The binder in this run covered a long, helical surface on subunit E of an A-type ATP synthase from a Micrarchaeota archaeon. That surface combined a stretch rich in alanine, a patch of larger hydrophobic side chains and a border of charged residues. The binder, a 65-residue minibinder, laid a long first helix across it, with a shorter second helix alongside.

Target sequence (possibly a single domain): MGIDHLTADILAEARKEAKAITDAAEAEKKKALDEEKQKVKKLLSAAEKEADAFVAAQQRERIAWAKLEAKKIEGEARESVIRDAMDSLYKNMADFRKSKPEQYEKFLNERVNAATTEIVTKTHIARVCKGDKKLLKGFGGTIREDLTGMGGAIVLSPDESVQVDCTLEGLFEEKREFLRKKLYERLFR

Starting binder: DDENLDGLSDDEKFLVFMVRPAARPIRGPYAEKSSLLTELIRAADEGDPEGFEEAAEALRELLRR

Predicted structure:
Amino acid sequence: MGIDHLTADILAEARKEAKAITDAAEAEKKKALDEEKQKVKKLLSAAEKEADAFVAAQQRERIAWAKLEAKKIEGEARESVIRDAMDSLYKNMADFRKSKPEQYEKFLNERVNAATTEIVTKTHIARVCKGDKKLLKGFGGTIREDLTGMGGAIVLSPDESVQVDCTLEGLFEEKREFLRKKLYERLFR
Amino acid sequence: DDENLDGLSDDEKFLVFMVRPAARPIRGPYAEKSSLLTELIRAADEGDPEGFEEAAEALRELLRR
């Protein structure tokens, strides 16, 4: 008779102990799941920060590249415009003799007179384009209309050992860098 | 301008006279390139990729001519 009460007490103690083990296991499982959820949240947050940093760094690199490329394009555009302006200037000089004959006559006489001062001889030889002989006023010496080109003259000593190039082509080449500078100043402001 | 202060040589005065009409018809085309370049720099600075691509394409077209 006392064995049945003792048996019931032993079983109640065992069930109480089993429930405590089960409750502890469930609490440990929940704790482990919560810790794993926190790890996943930290990994996702770190991945988002790394992705954002990568995108921002790529954007800064693209902006820096774009600024360098824009500066290169500007330089190429300016060089192209200067080249076209120098070509246009050369063509305008080639047309000067025909389009502005009074100004050409003045230019021709001024350059020839300066050259006769530079070549210290009693008389001179002037080579001019066909039809330009009549434009040289008061020239001391021989005038030959055997010059080819856009205009101007070549002035020589009587023995032809010394010459001064007074041609339009020669002036353009002599002053090429002066011309580029003046074109640059006018074109880019 | 050093040449203007002392006066340009007669040759240099003549060349300045020739430069003026040669430069005039070219300034307009550069102004268009300069405007697009300003937009390109703005788009780069402000992070506007669509504006940048449009300006870059327009500049590339102009430079091909």

All structures and binding effects described here came from a prediction model, with no laboratory measurement behind them. A script chose the swaps, always in the binder, and each variant was compared with the parent sequence, meaning the best design up to that point.

## M18F

Binder M18, in the first helix, rested against target N92, M93 and F96. In the M18F variant, predicted recognition of the target was better. The phenylalanine kept all three neighbours and also reached target L89, probably because a broad ring covered this mostly hydrophobic patch more fully than a slender methionine. M18F entered the parent sequence.

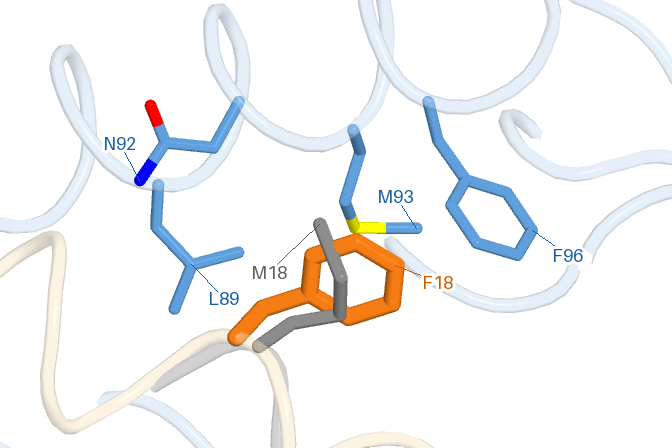
M18F beside target L89, N92, M93 and F96, with the old side chain gray, the new one orange and target residues blue. Each close-up shows one of several predicted models, with close polar atoms joined by dashes; some don't hold up in repeat predictions, and the text doesn't count them.

## L15I

Binder L15 sat among target M93, L171, K175 and L179. With L15I, the modelled complex seemed far more loosely bound, and the swap was dropped. The binder could not be placed reliably, so its new contacts were unknown. Isoleucine is as greasy as leucine but branches closer to the backbone, a shape this site may not have accommodated.

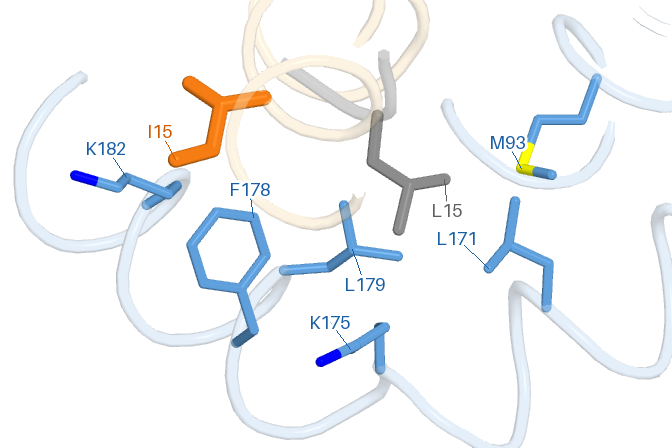
L15I laid onto the earlier pose, with target M93, L171, K175 and L179.

## R20L/P29N/E46S

Of these first-helix residues, only R20 had a steady target partner, the similarly charged R186. The R20L/P29N/E46S variant was predicted to engage the target less strongly than the parent sequence did, and was set aside. Its position on the target was uncertain. Removing a repulsion might have been expected to help, but the three swaps could not be judged separately.

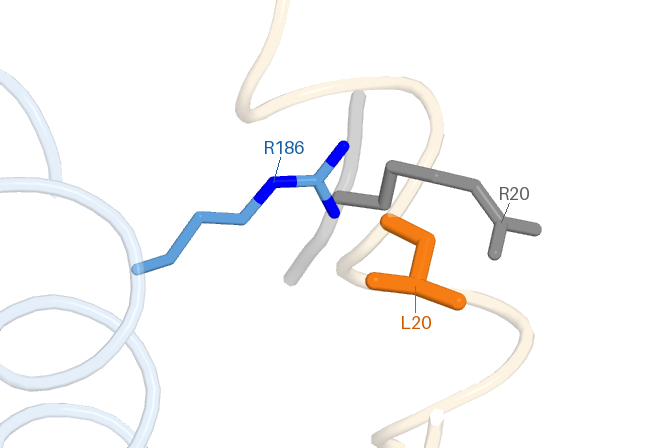
R20L next to target R186.

## E3Y/F14Y

Binder E3, in the opening loop, lay near the like charge of target E185, while F14 nestled among target F96, F107, L168 and L171. For predicted binding, E3Y/F14Y was harmful, and neither swap was kept. No dependable pose emerged. A hydroxyl at position 14 may have been unwelcome in such oily surroundings, though E3Y could also have been responsible.

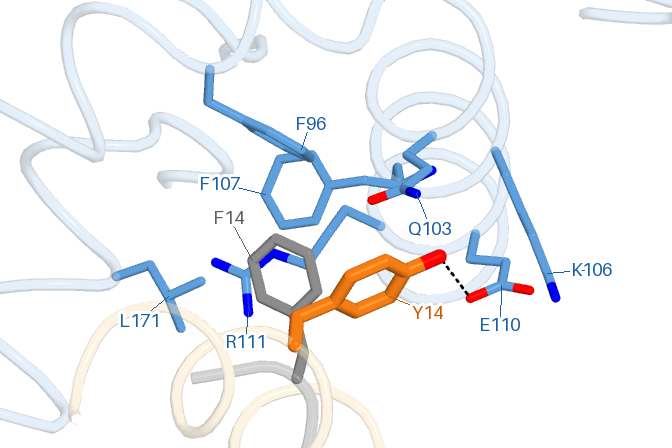
F14Y with nearby target residues including F96, F107 and L171.

## I41Y/L63I

Binder I41 only grazed target A70, and L63, in the second helix, leaned on target E76 and A77. Per the model, binding after I41Y/L63I moved upward, and both swaps joined the parent sequence.

Y41 lay against target A70 and E74, hydrogen bonding to the latter. Binder I63 retained the leucine's partners and added target S80, plus a backbone hydrogen bond to target R83. Either swap could have supplied the gain, since both broadened the interface.

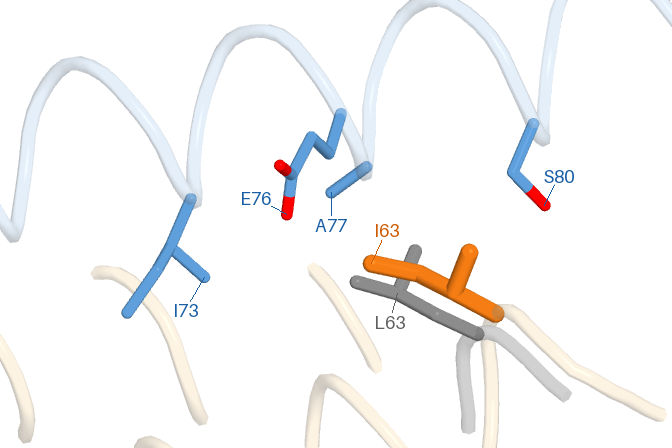
L63I alongside target I73, E76, A77 and S80.

## F18T/A22L

Binder F18 covered target L89, N92, M93 and F96. One turn along, A22 sat against target S88 and L89, with a backbone hydrogen bond to S88. The predicted interface after F18T/A22L was much less stable, and the pair was discarded.

T18 merely brushed target L89, L22 lost target S88, and binder A23 and I26 each lost a contact. Shrinking one side chain probably uncovered the hydrophobic patch while enlarging the other crowded the helix.

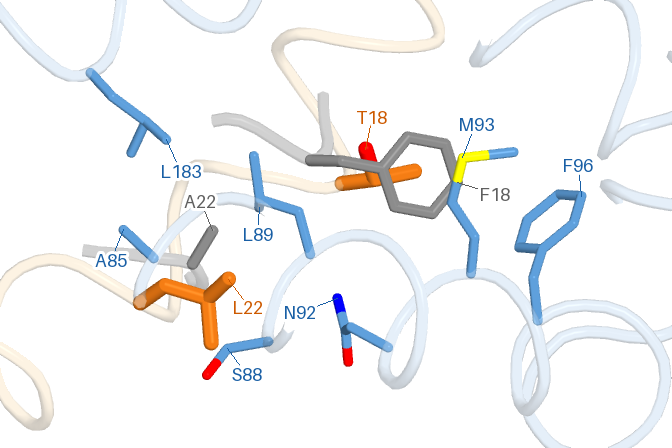
F18T/A22L facing target residues including S88, L89, M93 and F96.

## E12D/L40Y/D45S

Binder E12 lay along target K175 and F178, forming a salt bridge with the lysine. L40 touched target A70 and I73, and D45 paired with target K67. In the E12D/L40Y/D45S variant, computed recognition of the target was far poorer, so the parent sequence stood.

The model found no trustworthy placement. Two salt bridges and a hydrophobic contact had been put at risk together, leaving the cause unresolved.

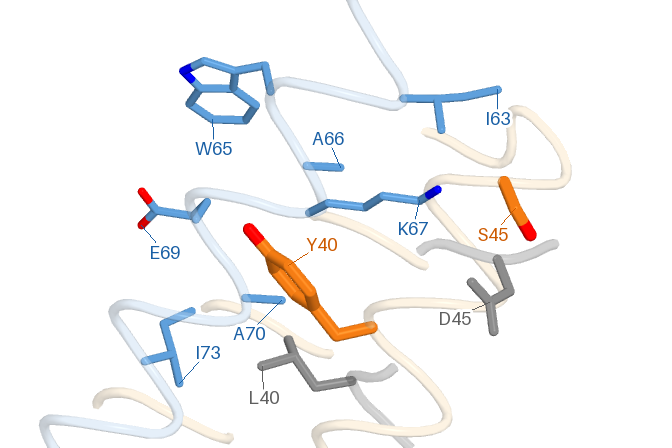
L40Y and D45S near target residues including K67, A70 and I73.

## R60P

Binder R60, in the second helix, formed a salt bridge with target E69. With R60P, the complex seemed more loosely bound in the prediction, and arginine stayed. Proline made no lasting target contact, and binder F52 lost target A70, although two contacts appeared elsewhere. The missing charge pair and proline's tendency to disrupt helices were both plausible causes.

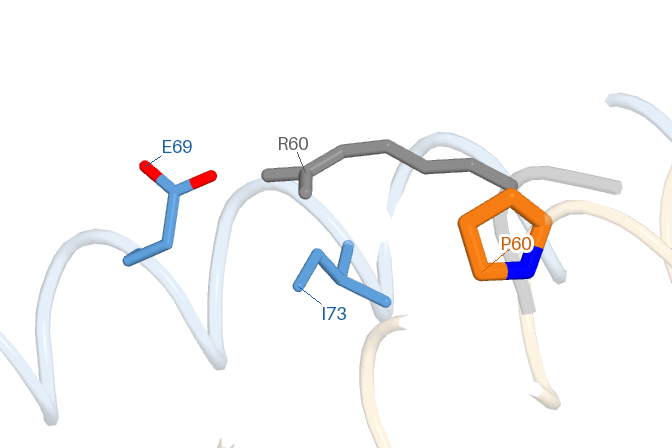
R60P with target E69 and I73.

## E12Y

This swap changed only binder E12, the partner of target K175 and F178. The E12Y variant was expected to engage the target far less strongly than the parent sequence did, and was rejected.

Tyrosine found no steady partner. Binder D11 switched from target R111 and L171 to K175 and F178, while binder L8 lost its hold on F178. The glutamate's salt bridge had apparently helped align this end of the helix.

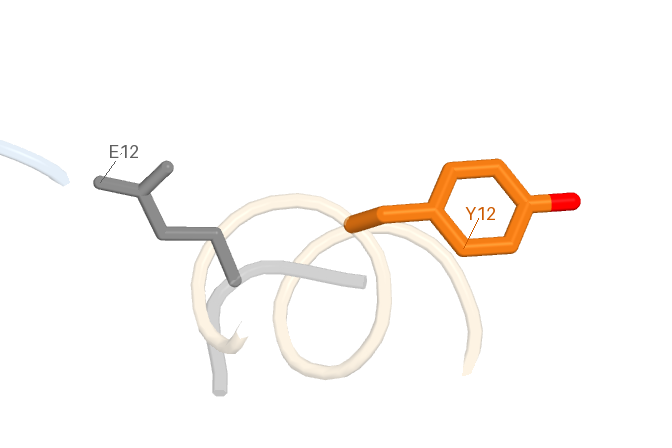
E12Y with the old binder laid onto the new pose and no target residue close enough to draw.

## A22Q

Binder A22 fitted against target S88 and L89. For modelled binding, A22Q was very harmful, and alanine remained. Glutamine touched L89 but lost S88, including the backbone hydrogen bond. Binder R20, A23 and I26 also lost contacts, though I26 picked up target L187. The longer side chain likely needed more room than this close approach allowed.

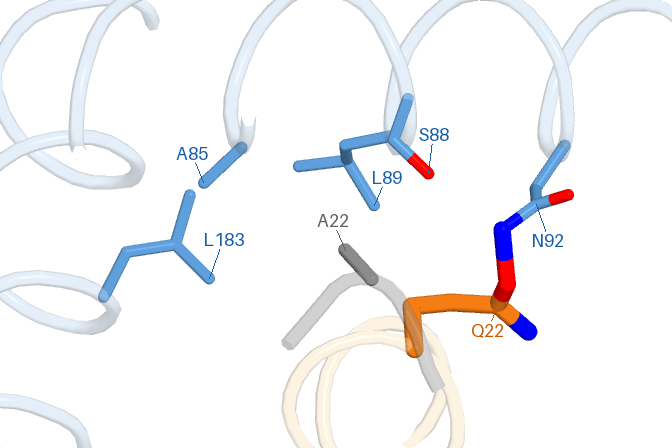
A22Q among target A85, S88, L89, N92 and L183.

## F17Y

Binder F17 rested on target F96 and K100. Per the model, binding after F17Y moved sharply downward, and the swap was abandoned. Tyrosine touched target F96 and F107 in a shifted pose, with binder D11 trading target R111 for K175 and binder L8 leaving target F178. The contacts did not reveal why one hydroxyl caused so much rearrangement.

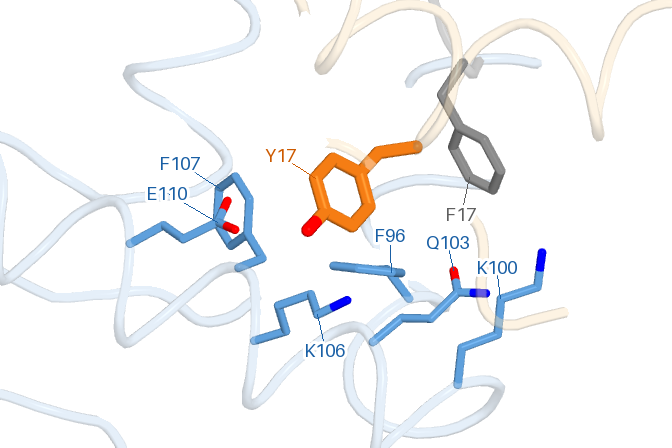
F17Y with target residues including F96, K100 and F107.

## S9V

Binder S9, in the loop just before the first helix, made only glancing contact with target K175. The computed interface after S9V was much less stable, so serine was retained. Valine met target R111, while binder L8 lost target F178. Serine often caps the start of a helix through its hydroxyl, and losing such a cap could have unsettled the loop.

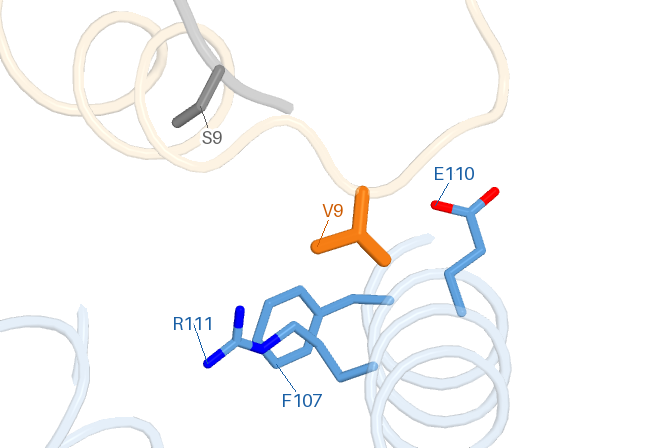
S9V near target F107, E110 and R111, with the old binder laid onto the new pose.

## A44E

Binder A44, late in the first helix, faced target A66. In the A44E variant, predicted recognition of the target was far poorer, and the swap went no further. Glutamate lay against target K67 instead, and binder D45 lost its salt bridge to that lysine. A long, charged side chain seemed ill suited to a spot where two alanines had met.

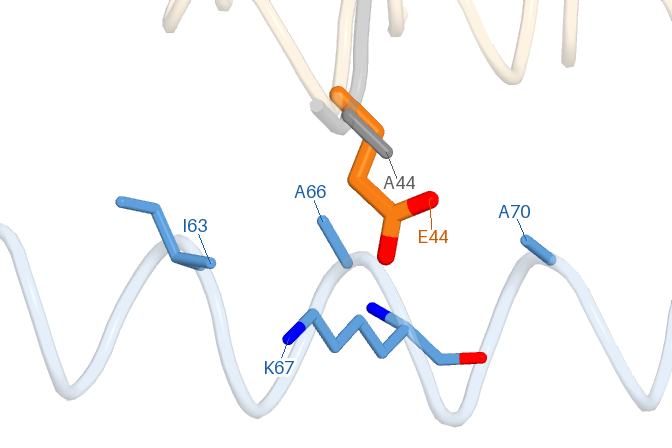
A44E opposite target I63, A66, K67 and A70.

## A22F

Here an aromatic ring replaced binder A22, the neighbour of target S88 and L89. With A22F, the modelled complex seemed far more loosely bound, and the parent sequence was unchanged.

Phenylalanine touched target S88 and L183 but lost L89 and the backbone hydrogen bond. Binder R20, A23 and I26 shed the same contacts as with glutamine. Similar damage from polar and hydrophobic replacements pointed to size as the problem.

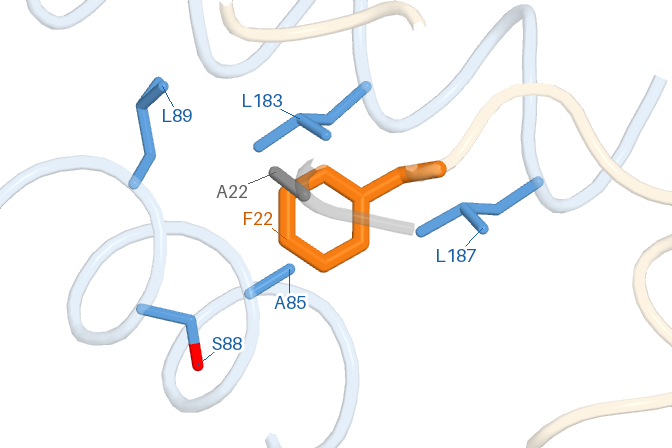
A22F with target A85, S88, L89, L183 and L187, the old binder laid onto the new pose.

## Y30F/D45P

Binder Y30 lay against target V81 and F188, and D45 paired with target K67. The Y30F/D45P variant was predicted to engage the target far less strongly than the parent sequence did, and was dropped. Its pose was too uncertain to interpret. Proline, which removed a charge and could distort the helix, was the likelier culprit, but neither swap was tested alone.

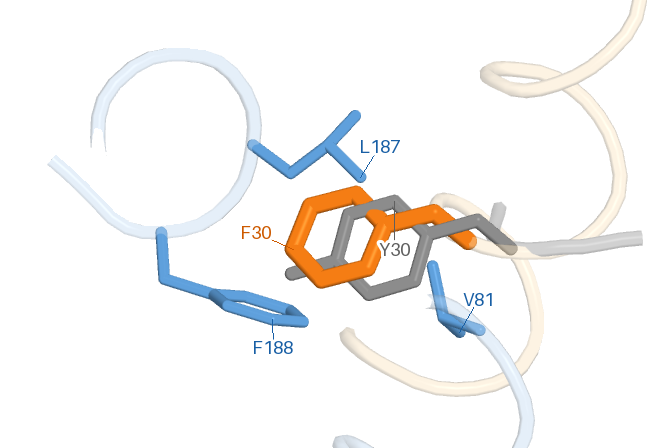
Y30F beside target V81, L187 and F188.

## Y30W

This time binder Y30, with its contacts to target V81 and F188, changed alone. For predicted binding, Y30W was beneficial, and it entered the parent sequence.

Tryptophan kept both partners and added target A77 and R78. Binder I26 gained target V81 and L187, although F17 lost target K100. The larger ring probably helped by spanning more of the exposed surface.

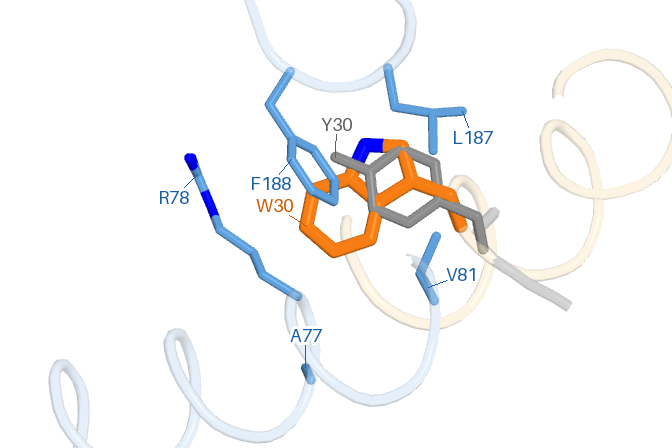
Y30W with target A77, R78, V81, L187 and F188.

## R20Q/I26A/P29K

Binder R20 sat near the like charge of target R186, I26 touched target V81, D84, A85 and L187, and P29 had no steady partner. Per the model, binding after R20Q/I26A/P29K moved upward, and all three were carried forward.

Q20 hydrogen bonded to target R186, A26 kept only target L187, and K29 formed a salt bridge with target D84. Better charge matching and removal of a helix proline may both have contributed. The earlier R20L/P29N/E46S had also removed that arginine and proline, which hinted that the replacements mattered, though no swap was isolated.

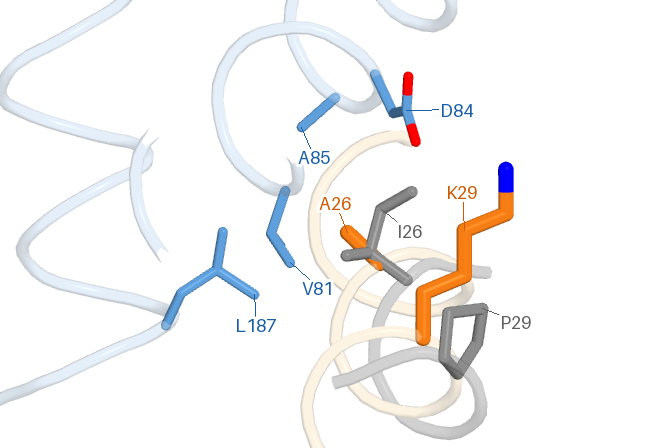
I26A and P29K facing target V81, D84, A85 and L187.

## R27K

Binder R27 hydrogen bonded to the backbone of target R186, despite their like charges. The predicted interface after R27K was about as stable as before, so arginine stayed. Lysine gave up the hydrogen bond, touched target L187 and lay near another positive residue, target R189. The gains and losses may simply have balanced.

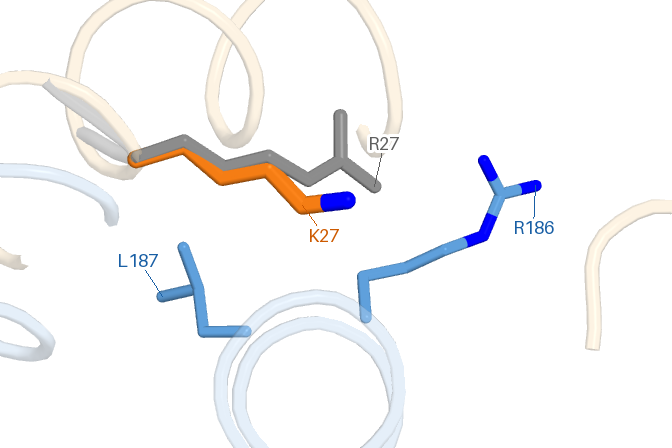
R27K next to target R186 and L187.

## What the target wanted

The best design carried M18F/R20Q/I26A/P29K/Y30W/I41Y/L63I. It was predicted to bind far better than the starting binder, with a confidently modelled interface.

Final binder: DDENLDGLSDDEKFLVFFVQPAARPARGKWAEKSSLLTELYRAADEGDPEGFEEAAEALRELIRR

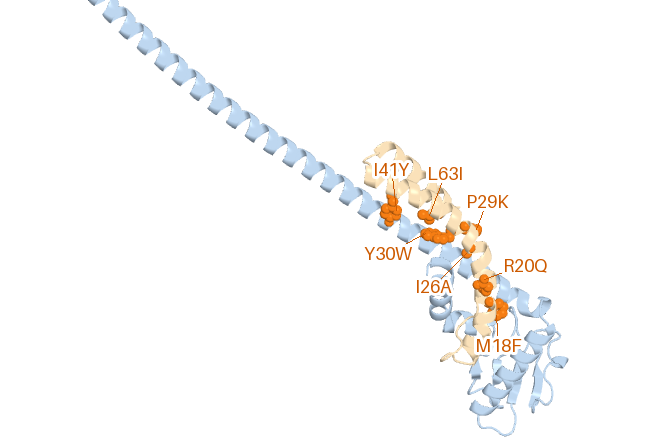
The final complex, with the target pale blue, the binder pale orange and side chains that differ from the start as orange spheres.

The predictions favored a hydrophobic core of binder F14, L15 and F18 against the patch around target M93, F96 and L171, with tryptophan at binder position 30 covering target V81 and F188. Large rings suited positions 18 and 30, whereas alanine was preferred at 22 and 44, where the helices apparently ran close together.

Around that core, the model favored complementary charges: binder E12 with target K175, D45 with target K67, and R60 with target E69. Binder Q20, K29 and Y41 added polar links to target R186, D84 and E74, respectively, though these, like A26 and I63, were supported only in combination. Position 27 accepted arginine or lysine.

The predictions argued against bulk at binder positions 22 and 44, new prolines within the helices, and replacing S9 or E12 with larger, greasier residues. Even L15I and F17Y, conservative swaps on paper, carried large predicted costs.